Designing a small helical binder for a bacterial killer protein

How can a binder grip a surface where small hydrophobic patches lie among charged and polar side chains? That is the problem at this site on the bacterial plasmid maintenance system killer protein, where helices and loops mix leucine, alanine and tyrosine with glutamate, aspartate, arginine and glutamine. Covering nonpolar atoms generally pays, but polar groups stripped of water need new partners.

The target sequence is: MIENFKDRRLKRLYERADRSKIQADLVDKVERILARLEQALVIEDMDLPGYRLHSLKGDLKGFWSVSISGNWRVIFRFENGKARDVEMIDYH

The starting binder, a miniprotein of 91 residues, is: ETVERYLADNPGPVDDETGRRLVRRAKRFVAENPDSPEKAGAMFYLLFLLVRRTENEEIRAAVKKLSEELLKIPGVSAASLKALREAEARQ

Predicted structure:
């Protein structure tokens, strides 16, 4: 389950169905990722084809990453069935 | 409908026989290609409840697979998030 969002665009999408702050070609996949993340009990539940699930290093140590499209990712912390600090980033 | 009422009336753990019956019903629903994102979103919410009320790993795996199949249908991700959001607001 998602406990909080670090990203206001994702918070608005989840809480208010406000799709306008997210690029139109990304928003359907973002919604799918968020719905899956709400259901997830363990991190392996996010290991789906095309998601490219992996842990991050360096400044983002402690975060997991799943792919939206191109270089866009959803990143989040995950412990005890809860996702925290959910954010989308353009990773280059 | 009937699955929704069952889960509402029985908030505790779901036994394996009941869980398998609910999975079979969800499989049939998915196989019939849902004609409404709202109905599919409601089914996603029921699967969300079921996965949390069963300790049977086979049932959990089936629920997770069916849920991902539902989410790939156009409009269902949005409807699923709406169903989850509305359920949270009632608490």
């Amino acid at each position: 389950m998602i406990e909080n969002f670090k990203d206001r665009r994702l918070k608005r999408l989840y809480e208010r169905a406000d799709r306008s702050k997210i690029q139109a070609d990304l928003v359907d996949k973002v919604e799918r990722i968020l719905a899956r993340l709400e259901q997830a009990l363990v991190i392996e539940d996010m290991d789906l084809p095309g998601y490219r699930l992996h842990s991050l290093k360096g400044d983002l140590k402690g975060f997991w990453s799943v792919s939206i499209s191109g270089n866009w990712r959803v990143i989040f912390r995950f412990e005890n069935g809860k996702a925290r600090d959910v954010e989308m980033i353009d990773y280059h | 409908e009937t699955v929704e009422r069952y889960l509402a009336d029985n908030p505790g753990p779901v036994d394996d026989e009941t869980g398998r019956r609910l999975v079979r019903r969800a499989k049939r629903f998915v196989a019939e290609n849902p004609d409404s994102p709202e109905k599919a979103g409601a089914m996603f919410y029921l699967l969300f409840l079921l996965v949390r009320r069963t300790e049977n790993e086979e049932i959990r795996a089936a629920v997770k697979k069916l849920s991902e199949e539902l989410l790939k249908i156009p409009g269902v991700s949005a409807a699923s998030l709406k169903a989850l959001r509305e359920a949270e607001a009632r608490q």

All structures here are computed, as is every verdict on whether a swap strengthens, weakens or maintains binding; nothing is measured. Swaps always refer to the binder, and each design is built from, and compared with, the best design so far.

What does R52K/K64W/L81K do to the starting design? Binder R52 hydrogen-bonds to the backbone of target E38 and Q39, K64 forms a salt bridge with target D45, and L81 rests against target Y14, E31, L34 and A35. Computed binding goes down sharply, and no reliable bound structure emerges. A lost salt bridge or a charge on a largely nonpolar patch could be responsible, but the swaps cannot be separated.

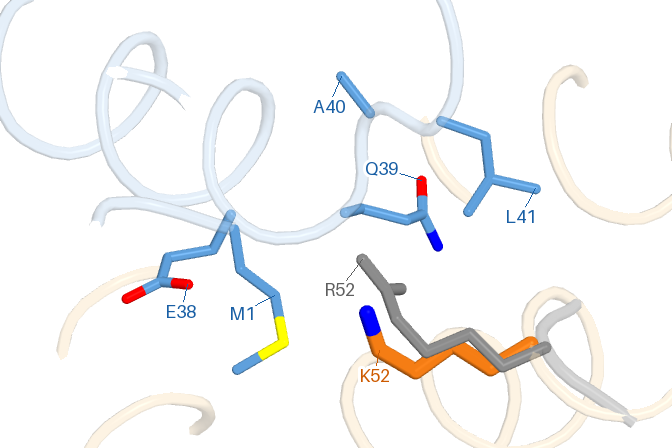
R52K overlaid on the earlier pose near target E38, Q39 and L41, with the old side chain gray, the new one orange and target residues blue. Throughout, dashed lines are the polar contacts of just the one model drawn; the text counts only contacts that most of the models share.

How does S67Y/L81F fare? It puts aromatic rings in place of the serine that hydrogen-bonds to target Q39 and the leucine beside target Y14. The pair is strongly disfavored by the calculation, which cannot place the binder with confidence. Either ring may need more room than the interface offers.

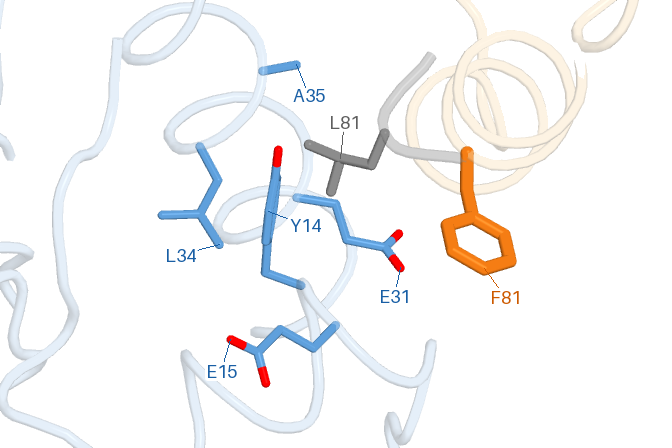
L81F overlaid on the earlier pose, among target Y14, E31, L34 and A35.

What follows from A78P/L81R? Binder A78 only grazes target E31, while L81, a turn along the same helix, covers the patch around target L34. The change is predicted to be highly deleterious, and the new contacts are uncertain. Proline may distort the helix, and arginine may suit that patch poorly.

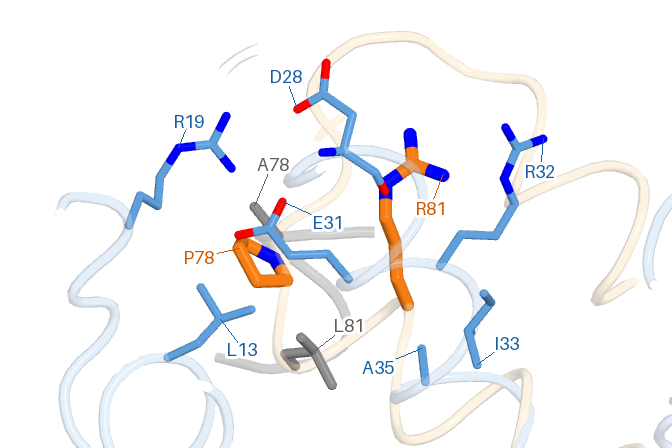
A78P/L81R overlaid on the earlier pose, near target E31, R32 and A35.

What is the effect of R52K/A78L/R85K? The arginines donate hydrogen bonds to the target backbone, R52 at E38 and Q39 and R85 at Y14, and the alanine lies at the edge of target E31. Computed binding falls steeply, leaving no dependable model of the complex. Charge is conserved, so the cause may be lysine's different hydrogen-bonding geometry or leucine's added bulk.

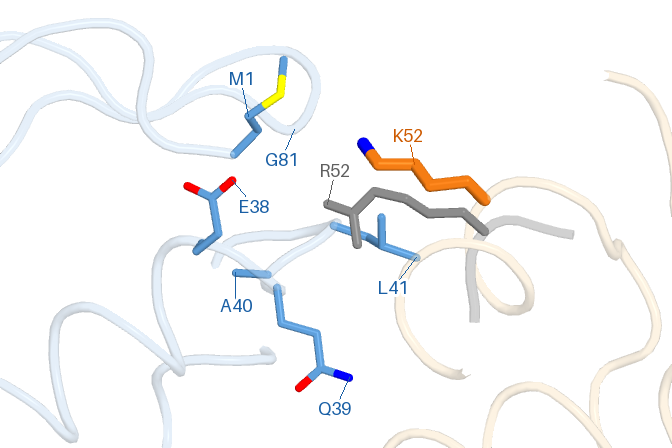
R52K beside target M1, E38, Q39 and L41.

How does the calculation treat S77Y/L81N? Binder S77 lies against target E31 and R32, next to the patch that the binder's L81 covers. It disfavors this design heavily and settles on no clear binding arrangement. Tyrosine might crowd the target helix, while asparagine would offer a polar amide to mostly nonpolar neighbors.

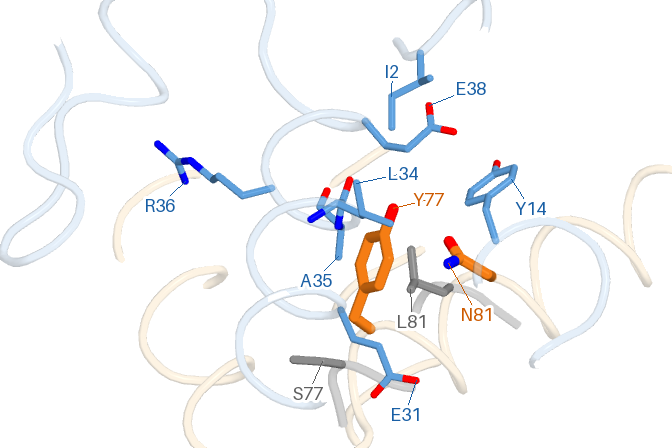
S77Y/L81N overlaid on the earlier pose, facing target Y14, E31, L34 and A35.

What about L81M alone? Another hydrophobic side chain replaces the leucine that touches target Y14, E31, L34 and A35. The swap is predicted to be severely deleterious, with no trustworthy complex to inspect. Since nothing else changes, hydrophobicity seems insufficient here: leucine's branched shape probably fits in a way that the longer, more flexible methionine does not.

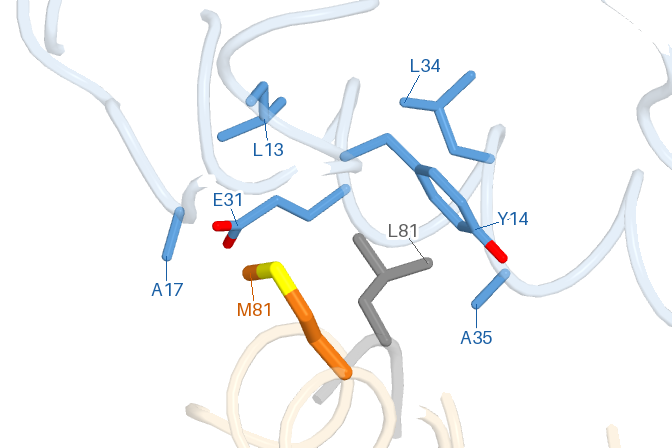
L81M overlaid on the earlier pose, with target Y14, E31, L34 and A35.

Which way does K64S move the prediction? The lysine pairs with target D45, and its backbone hydrogen-bonds to target R36. Computed binding goes up, making this the best design so far. The serine hydrogen-bonds to target R36 and the salt bridge is gone; elsewhere, binder V51 comes against target L41, and binder E88 loses its hydrogen bond to target Y14. A shorter side chain may let the helices settle differently, though these contacts do not clearly explain the gain.

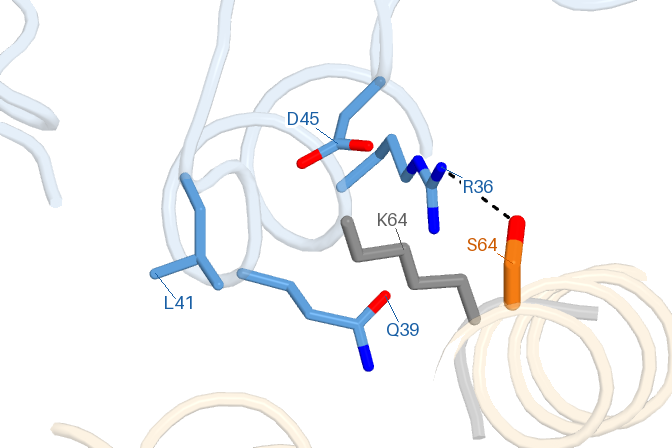
K64S near target R36, Q39, L41 and D45.

With S64 carried forward, what does F44Y/E68S do? Binder F44 lies over target A35 and Q39, and binder E68 leans on target L48. The calculation strongly disfavors the pair and leaves the binder's position unresolved. Burying tyrosine's hydroxyl without a partner could be costly, as could shortening the glutamate.

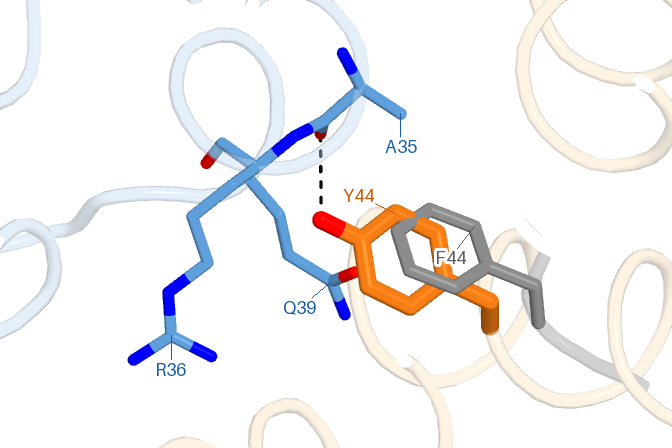
F44Y opposite target A35, R36 and Q39.

What comes of R52G/L71F? The arginine reaches target M1, L41 and the nearby backbone, while the leucine sits against target R32, A35 and R36. Computed binding drops a long way, and no convincing complex is found. Glycine removes a side chain and tends to loosen helices, and phenylalanine may be too large; either could contribute.

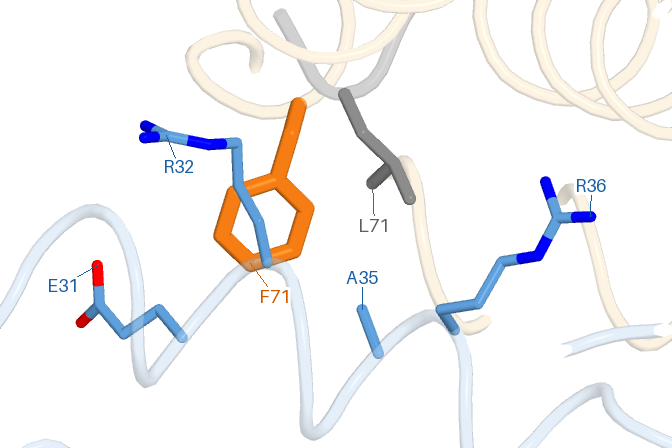
L71F beside target E31, R32, A35 and R36.

How does R52L/S77D/L81W compare? Binder R52 bonds to the target backbone, S77 touches target E31 and R32, and L81 occupies the patch by target Y14. This design is predicted to be very deleterious, and its interface cannot be read reliably. Aspartate may repel target E31, tryptophan may not fit, and leucine's side chain cannot donate hydrogen bonds.

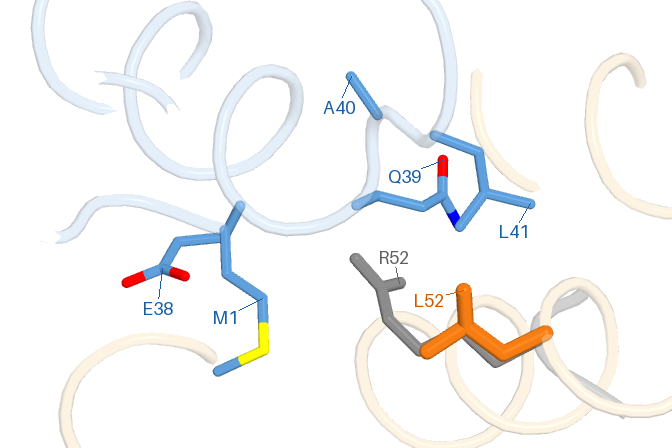
R52L overlaid on the earlier pose, near target M1, E38, Q39 and L41.

What happens with R52I/S67T? Both original residues hydrogen-bond to target Q39, the arginine to its backbone. Computed binding goes far down, without a well-defined bound structure. Both replacements branch close to the main chain, which may strain their helices or crowd the target's glutamine.

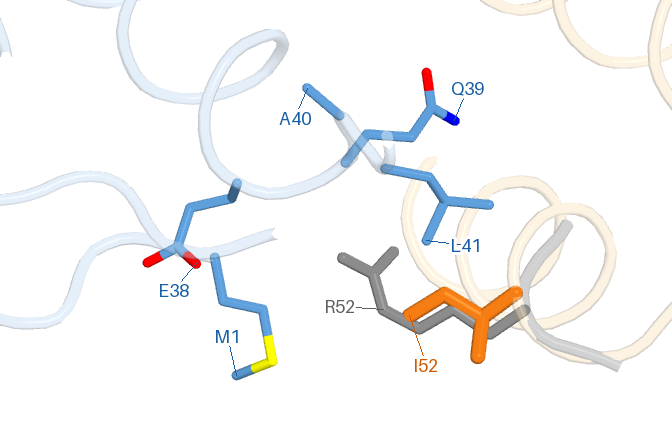
R52I overlaid on the earlier pose, alongside target M1, E38, Q39 and L41.

Where does S77A/E88R lead? The serine contacts target E31 and R32, while the glutamate now only brushes target Y14. The pair is predicted to be beneficial, and both swaps are kept. Alanine retains the serine's contacts, and arginine forms a salt bridge with target E38 and hydrogen bonds to target Y14 and the backbone of target I2. Binder R85 loses some packing against target Y14. Reversing a negative charge near a target glutamate is a plausible source of the gain, although neither swap is tested alone.

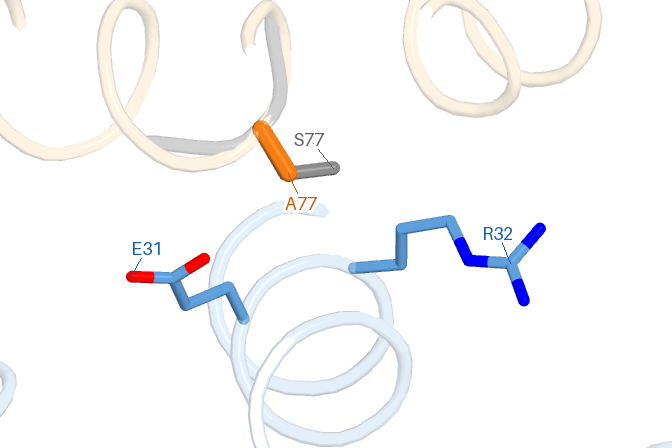
S77A next to target E31 and R32.

What does A77R/R85L do in this background? Binder A77 sits against target E31 and R32, and binder R85 lies along target E15 while bonding to the backbone of target Y14. The design is heavily disfavored by the calculation, with no secure placement on the target. Arginine may be too bulky at position 77, and leucine's side chain cannot supply that hydrogen bond.

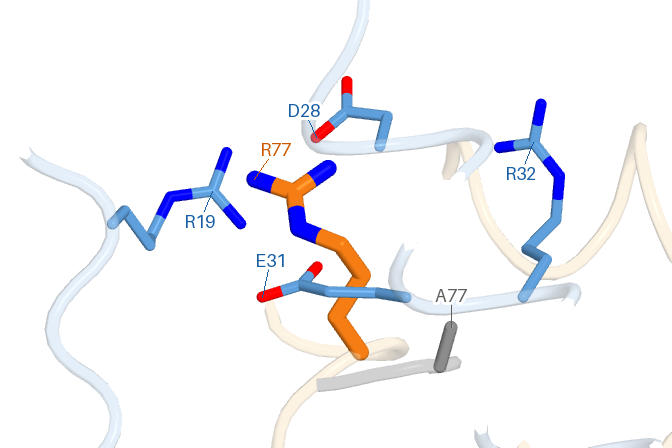
A77R among target R19, D28, E31 and R32.

How does F48S/V63I/S64K turn out? Binder F48 covers target M1, E38 and Q39, V63 scarcely reaches target Q39, and S64 hydrogen-bonds to target R36. Computed binding rises, and all three swaps enter the best design so far.

The new S48 hydrogen-bonds to target Q39, I63 has no consistent target contact, and the restored K64 regains its salt bridge with target D45. Binder R52 leaves target Q39 and gains bonds to the backbone of target A40 and G81. Binder R60 meets target L41, while binder L71 loses target A35. Because serine earlier outperformed lysine at position 64, the benefit may come from giving the target's glutamine a small polar partner, or lysine's value may depend on its neighbors.

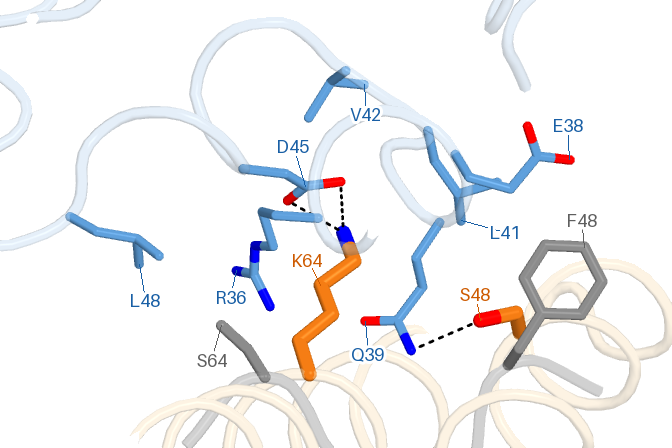
F48S/S64K with target R36, E38, Q39, L41 and D45.

What is the result of F44Y/S48F/A77V? Binder F44 contacts target A35 and Q39, S48 bonds to that same glutamine, and A77 adjoins target E31 and R32. The combination is predicted to be strongly deleterious, and its bound geometry is unclear. Phenylalanine at position 48 was compatible with earlier modelled complexes, so the tyrosine or valine may be more disruptive, though neither is isolated.

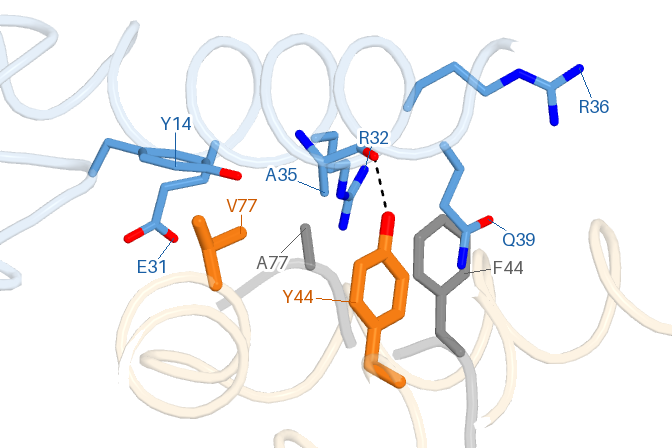
F44Y/A77V facing target E31, R32, A35 and Q39.

What does S67M do by itself? The serine's hydroxyl hydrogen-bonds to target Q39. Computed binding goes down markedly. Methionine packs against that glutamine without the hydrogen bond; binder R52 loses its bonds to target A40 and G81, and binder R60 parts from target L41. Binder E68 gains a salt bridge with target R36, and binder L81 gains contact with target A35, apparently without compensating. The position seems to need serine's small size, its hydroxyl or both, consistent with the earlier designs bearing tyrosine or branched threonine.

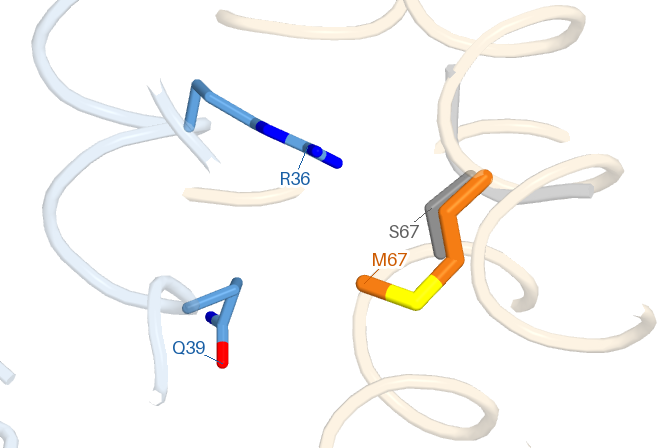
S67M beside target R36 and Q39.

How does R52K/R60S perform? Both arginines touch target L41, and binder R52 also contacts target M1 and bonds to the backbone of target E38, A40 and G81. The pair is predicted to be roughly neutral and is not carried forward. Lysine only skims target M1, E38 and L41, and serine makes no lasting contact. The contacts do not explain so small an effect; perhaps these bonds gain little over bonds to water. This cautions against blaming R52K for earlier losses.

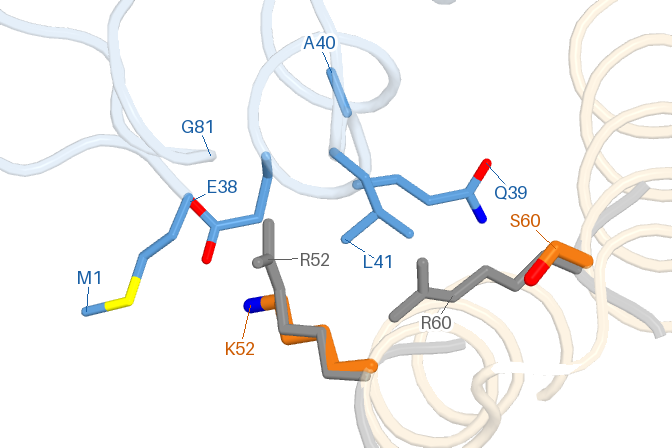
R52K/R60S near target M1, E38, A40, L41 and G81.

The best design overall carries F48S/V63I/S77A/E88R, with position 64 back at lysine, and its predicted binding is far better than that of the start.

Its sequence is: ETVERYLADNPGPVDDETGRRLVRRAKRFVAENPDSPEKAGAMFYLLSLLVRRTENEEIRAAIKKLSEELLKIPGVAAASLKALREARARQ

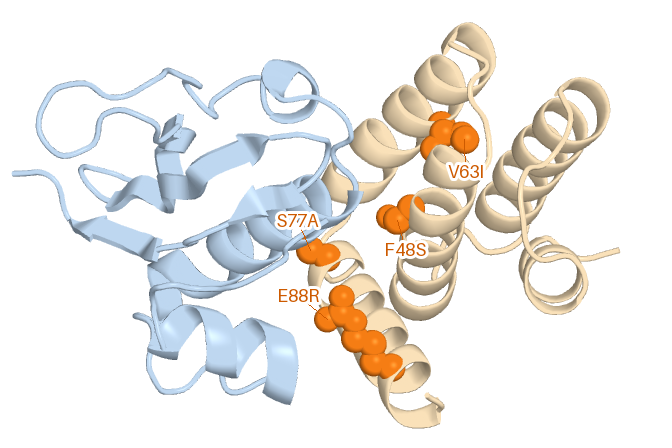
The final complex, with the target pale blue, the binder pale orange and side chains that differ from the start as orange spheres.

The predictions favor a binder that lays closely fitted hydrophobic side chains along the target's helices: F44 on target A35 and Q39, L71 on target R36, and L81 and L84 around target Y14. The evidence is clearest for leucine at position 81, where even methionine is strongly disfavored. Small residues accompany them, with serines at binder positions 48 and 67 hydrogen-bonding to target Q39, and alanine at 77 against target E31 and R32.

Around these, the favored design places positive side chains: R88 by target E38, K64 by target D45 and R85 at the backbone of target L13 and Y14. Position 64 also accepts serine, and the arginines at 52 and 60 can give way together to lysine and serine at little predicted cost.

The calculations argue against replacing binder L81 or enlarging S67. More tentatively, since these swaps come only in combinations, they discourage tyrosine at 44, phenylalanine at 71, bulky or acidic residues at 77, proline or leucine at 78, and loss of the arginine at 85.